Fitting a nanobody to cytochrome c oxidase subunit 12

A surface that mixes acidic, basic and nonpolar side chains poses a problem: a binder must cover the nonpolar patches while finding partners for the charges it buries. Here the surface belongs to mitochondrial cytochrome c oxidase subunit 12 of Neurospora crassa. All structures and effects on binding come from a prediction model's assessment of the interface, not from measurement.

Target: MSDDERVTKPFKFVTGVDARFPNVNQTKHCWQNYVDYHKCILAKGEDFAPCRQFWLAYRSLCPSGWYQRWDEQREAGNFPVKLE

Starting nanobody: EVQLVESGGGLVQPGGSLRLSCAASGFYFDISKPSWVRQAPGKGLEWIGRIGSDGRTDYNPSLKSLVTISRDNSKNTLYLQMNSLRAEDTATYYCAKFSLGVYVIRNPFDGLAYWGQGTTVTVSS

Folding the sequences together gives this model.
Amino acid sequence: MSDDERVTKPFKFVTGVDARFPNVNQTKHCWQNYVDYHKCILAKGEDFAPCRQFWLAYRSLCPSGWYQRWDEQREAGNFPVKLE
Amino acid sequence: EVQLVESGGGLVQPGGSLRLSCAASGFYFDISKPSWVRQAPGKGLEWIGRIGSDGRTDYNPSLKSLVTISRDNSKNTLYLQMNSLRAEDTATYYCAKFSLGVYVIRNPFDGLAYWGQGTTVTVSS
């Protein structure tokens, strides 16, 4: 179980987003909604309607290339945040 | 309840084209990443491809030139367009739904939790 915390340390990934540039708050909100969506569906099921708010939010806030890469990382087992 | 219903199969001449449909219900189709899979008589399953919620497609490299996957979220429908069909494309074609709770995929069949009944395509003169 401790390996999940090392894999899920978002600080390494989040620090790849330079906080000194404009839009850092939108970047944090983008990331938070992406993570919350995936935590929500894993905890409650993919048909749990309240999870949908997070999906809609991250699709609005995030550039598509970001969540596409995060999807690839999750599928490969390389995602830096524990989702369960 | 999750339902996937394939249609559009039948007999087609070699070199012909065919468009298969998969009607989806009982889940949020717009966020889903559905796949097409086929099984020739007496053979194992062969993954054809999938389409993401943003319309990005991933194809089996051996089939990429022959197939196009598309979706219409307003109709909850997945499509498979097949061109230049050959006898070896004779198979039962399935649509399958990925469970969004699966987050590690070692092969393209991982996480395909719901399957339709299939539609049969026969390519013969």

Numbering is sequential along each chain and follows no antibody scheme.

Trial 1 makes I31L+D54E. Binder I31, in CDR1, rests against target W55, and D54, in CDR2, hydrogen-bonds to target Q68. The variant is a poorer predicted binder and is dropped. It cannot be placed reliably on the target, so contacts offer no explanation.

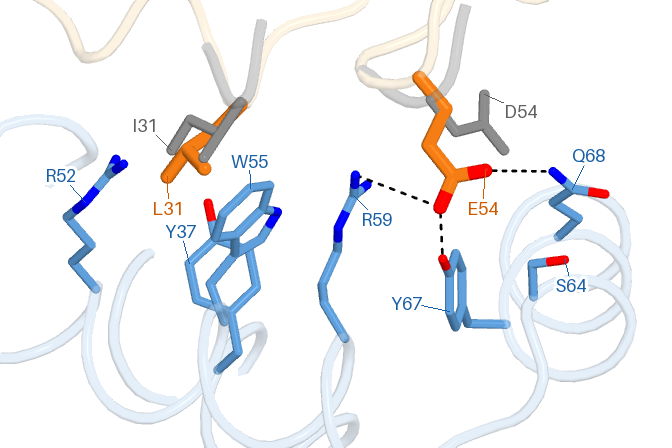
I31L+D54E near target W55, R59 and Q68, with old side chains gray, new ones orange and target residues blue. In every panel, a dashed line is a polar contact in that particular model; the description keeps to bonds found in a majority of the models.

Trial 2 makes V104R+I105H in CDR3. V104 lies against target G77, while I105 contacts target E75 and shares a backbone hydrogen bond with it. Predicted affinity decreases. Both side chains become more polar, but the pose is too uncertain to say which matters.

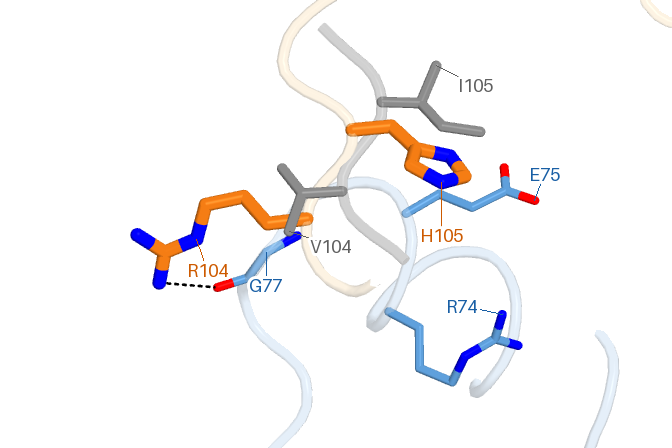
V104R+I105H beside target R74, E75 and G77.

Trial 3 makes G26R+D30E in CDR1, where G26 grazes target D47 and D30 forms a salt bridge with target R52. The pair is predicted to be deleterious. Glutamate keeps the charge, but without a dependable pose the fate of the bridge is unknown.

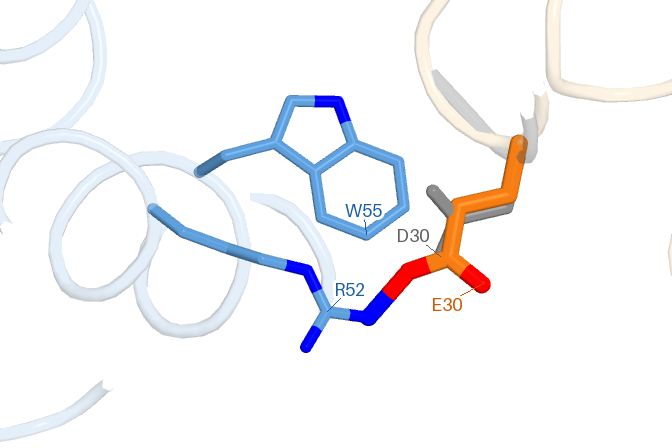
D30E beside target R52 and W55.

Trial 4 makes S99R at a CDR3 serine that just reaches target E46. It is predicted to be neutral and is not kept. The arginine forms no salt bridge with E46. Binder Y28 and L100 gain nonpolar contacts, perhaps offset by binder R56 losing its bonds to target Q68 and E72.

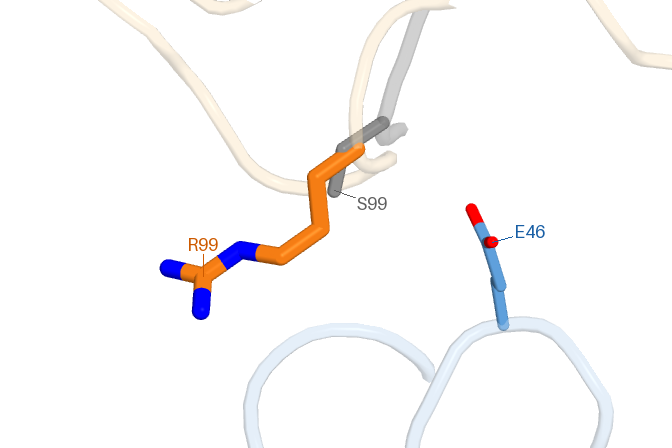
S99R beside target E46.

Trial 5 makes I31L+S99K, revisiting the contacts with target W55 and E46. Predicted affinity decreases, and no trustworthy pose emerges. Both variants carrying I31L have now fared poorly, although neither isolates it.

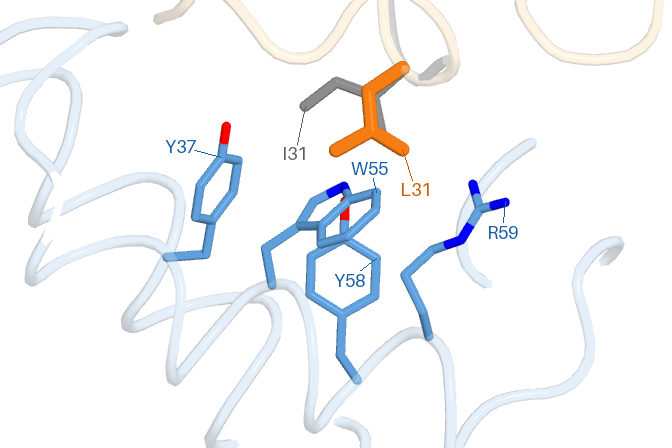
I31L near target Y37 and W55, with the old binder overlaid on the new pose.

Trial 6 makes I31M+K33N in CDR1. I31 touches target W55, and K33 pairs with target E75 while lying near the positive R74. Predicted affinity is about unchanged, so the start remains the running best. M31 spreads over target Y37, R52 and W55, whereas N33 makes no lasting contact. Broader packing may compensate for the lost salt bridge.

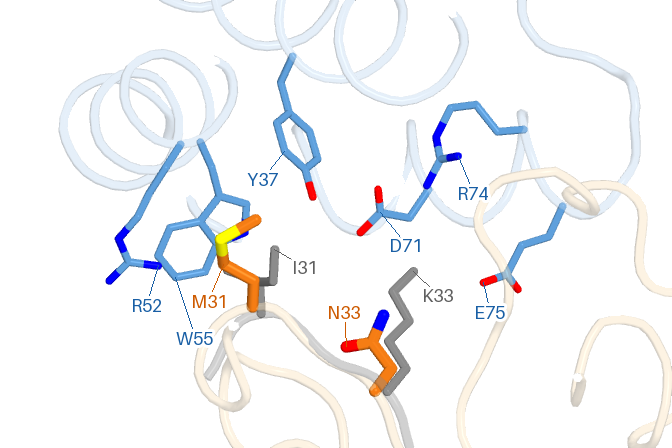
I31M+K33N with target Y37, R52, W55, R74 and E75.

Trial 7 makes G52Y+Y103Q. G52, in CDR2, has no stable contact, and Y103, in CDR3, only brushes target R74 and E75. This is a far better predicted binder and becomes the running best. Y52 lies against target E75 and hydrogen-bonds to it, while Q103 meets target L42 and hydrogen-bonds to R74. Binder R50 and R56 lose polar contacts. Both new residues combine packing with hydrogen bonding, which plausibly suits this mixed surface, but their contributions cannot be separated.

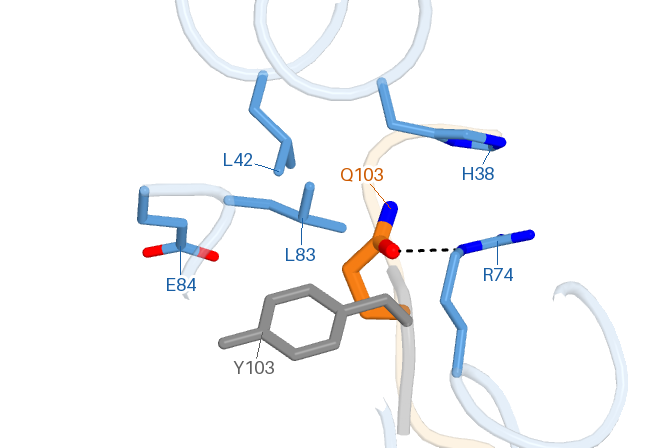
Y103Q among target H38, L42 and R74.

Trial 8 makes G101W+V104N in CDR3. G101 lightly touches target I41, L42 and E46, and V104 skims target R74 through G77. Predicted affinity decreases sharply. W101 covers I41 and L42, and N104 forms a backbone bond with E75, but binder Y52 loses E75 and Q103 loses L42. The new contacts may displace more valuable ones.

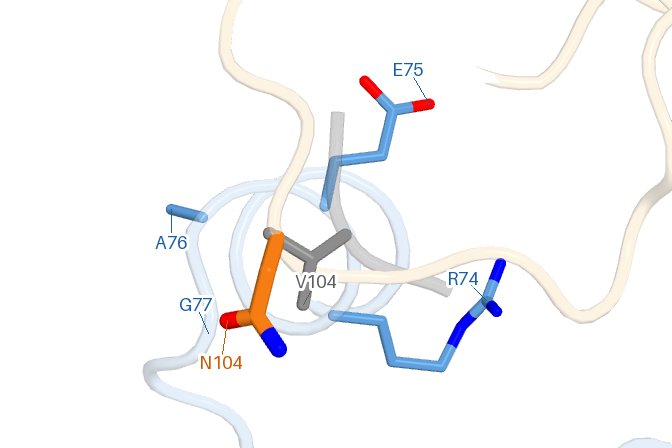
V104N alongside target R74, E75, A76 and G77.

Trial 9 makes K33Y+S99D, replacing the lysine paired with target E75 and the serine bordering target E46. The pair is predicted to be strongly deleterious. Y33 makes only glancing contacts, and D99 sits near the like charge of E46. Lost attraction, added repulsion or both could be responsible.

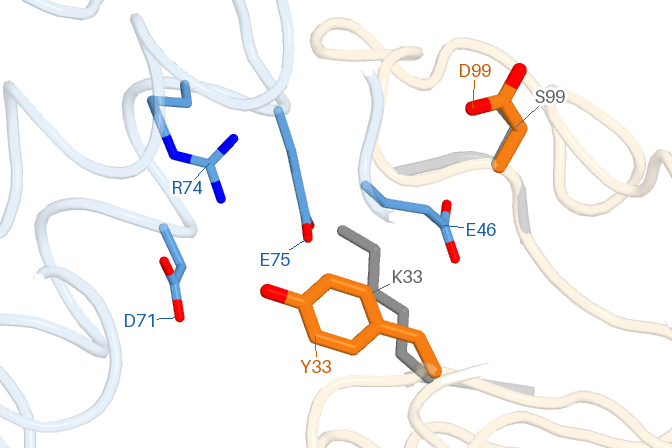
K33Y+S99D with target E46, D71, R74 and E75.

Trial 10 makes K33Y alone, again replacing a partner of target E75. The result is a far poorer predicted binder with no reliable pose. K33Y therefore suffices for a large loss, perhaps through ring bulk as well as lost charge, since the smaller asparagine is tolerated alongside I31M in the starting design.

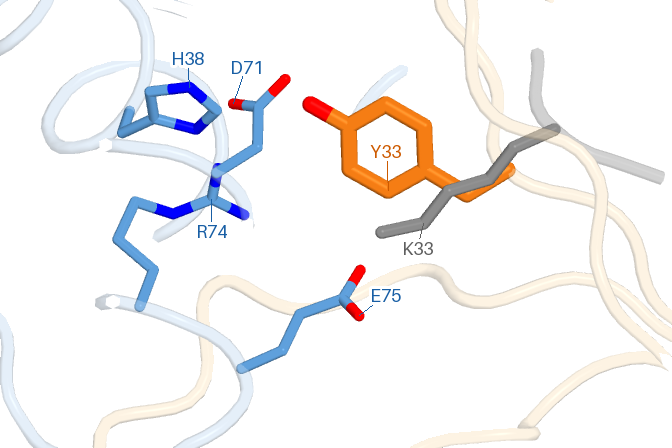
K33Y near target H38, D71, R74 and E75.

Trial 11 makes P34L+S99D. P34, in CDR1, has no persistent target contact, and S99 scarcely meets target E46. Predicted affinity increases, and both changes enter the running best. L34 also lacks a steady contact, and D99 again lies near the negative E46. Binder R56 gains a bond to the backbone of target Q68, and K33 no longer crowds target R74. The changed residues' contacts do not explain the gain; replacing proline might let the loop settle differently.

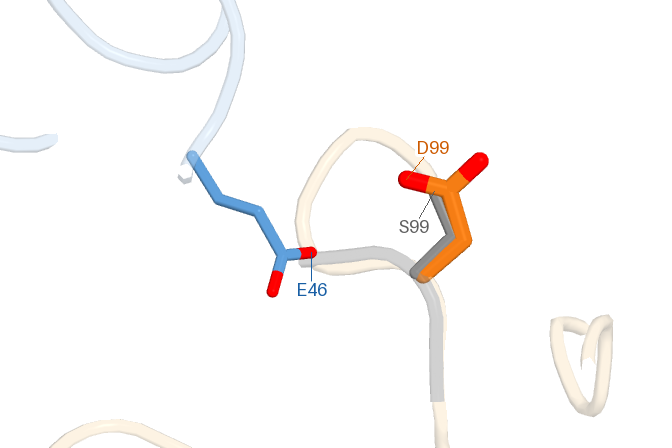
S99D beside target E46.

Trial 12 makes G101T, where glycine now grazes only target L42. The change is predicted to be neutral and is set aside. Threonine lightly touches target I41, L42, G45 and E46, while binder Y52 loses E75 and D30 loses W55. Gains and losses may cancel.

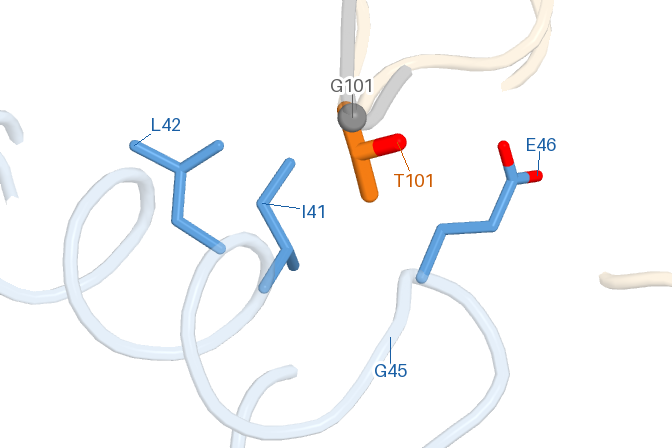
G101T near target I41, L42, G45 and E46.

Trial 13 makes Y28F+Q103L. Y28, in CDR1, lies over target D47 and R52, and Q103 contacts target L42 and bonds to R74. Predicted affinity decreases slightly. Both replacements preserve the packing, and F28 adds target A49, but leucine cannot hydrogen-bond to R74. Binder Y52 and R56 also lose hydrogen bonds, so weaker polar contact may explain the dip.

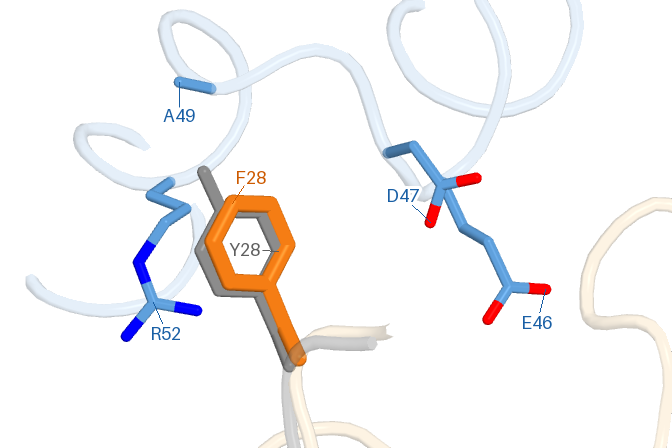
Y28F with target D47, A49 and R52.

Trial 14 makes D58K at a CDR2 aspartate with no regular target partner. The change is predicted to be slightly beneficial and joins the running best. K58 forms salt bridges with target E72 and E75. Reversing the charge probably suits this acidic face of the helix.

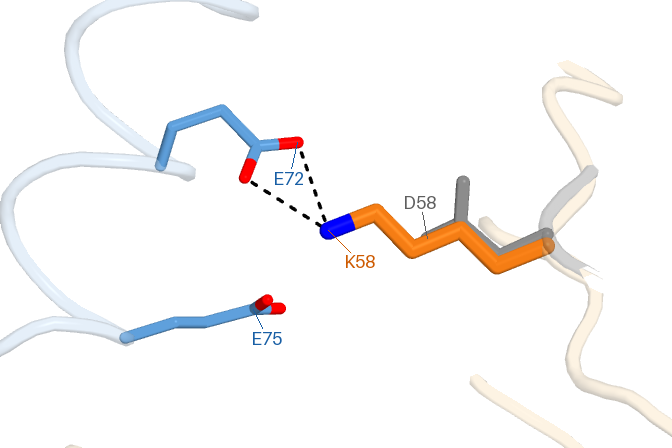
D58K facing target E72 and E75.

Trial 15 makes L100K+I105N in CDR3. L100 rests against target E46 and I105 against target E75, each also bonding through its backbone. Predicted affinity decreases greatly. K100 instead meets target L42, A43 and G45, N105 bonds to the E75 backbone through its side chain, and binder K33 loses its salt bridge. The binder appears to shift, suggesting that one or both nonpolar residues help position it.

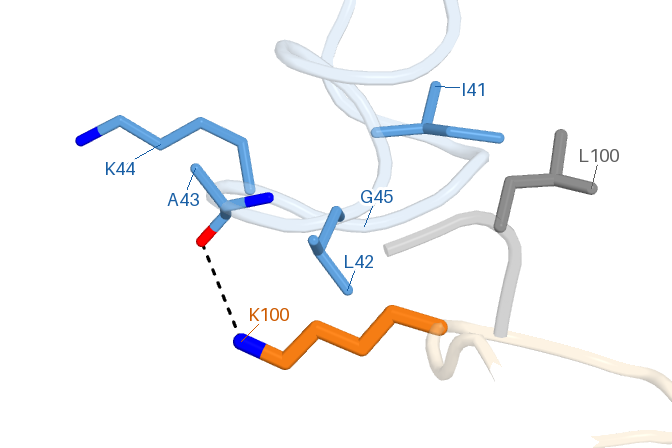
L100K near target L42, A43 and G45, with the old binder overlaid on the new pose.

Trial 16 makes D54L+I105Y. D54 hydrogen-bonds to target Q68, and I105 holds the backbone of target E75. The pair is predicted to be neutral and is not kept. L54 nestles against target W55, R59 and Y67, and Y105 preserves the E75 contacts. Added packing may balance the loss of polar contacts, including the bridge from binder K58 to target E72.

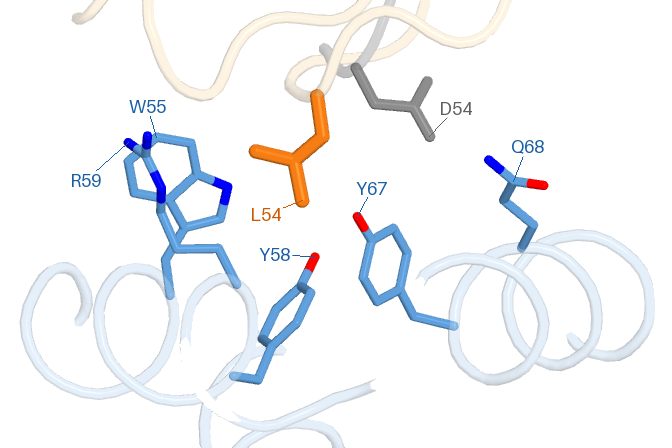
D54L among target W55, R59, Y67 and Q68.

The best design overall comes from trial 14. It carries P34L+G52Y+D58K+S99D+Y103Q and is a far better predicted binder than the start, with a confidently modelled interface.

Final nanobody: EVQLVESGGGLVQPGGSLRLSCAASGFYFDISKLSWVRQAPGKGLEWIGRIYSDGRTKYNPSLKSLVTISRDNSKNTLYLQMNSLRAEDTATYYCAKFDLGVQVIRNPFDGLAYWGQGTTVTVSS

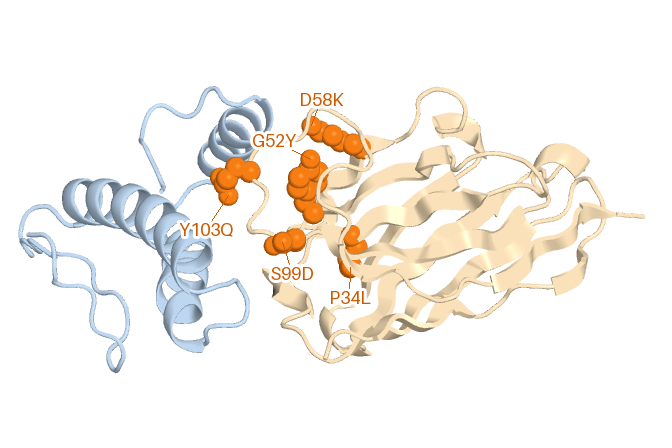
The final complex, with the target pale blue, the binder pale orange and side chains that differ from the start as orange spheres.

The predictions favor a binder that meets target D71, E72 and E75 with positive side chains at positions 33, 56 and 58. They also favor residues that both pack and hydrogen-bond, as the pair Y52 and Q103 does around target E75, L42 and R74. Elsewhere, the binder's aromatic Y28, acidic D30 and nonpolar I31 cover target R52 and W55, and polar S53 and D54 bond to R59 and Q68. Binder K97 and L100 hold target E46, while I105 supplies a backbone bond to E75. L34 and D99 are favored as a pair, for unclear reasons.

The predictions disfavor tyrosine at binder position 33, the combination G101W+V104N, and paired polar replacements at 100 and 105 or at 104 and 105. Extra packing brings no predicted benefit in the variants that give up the hydrogen bond between binder Y52 and target E75.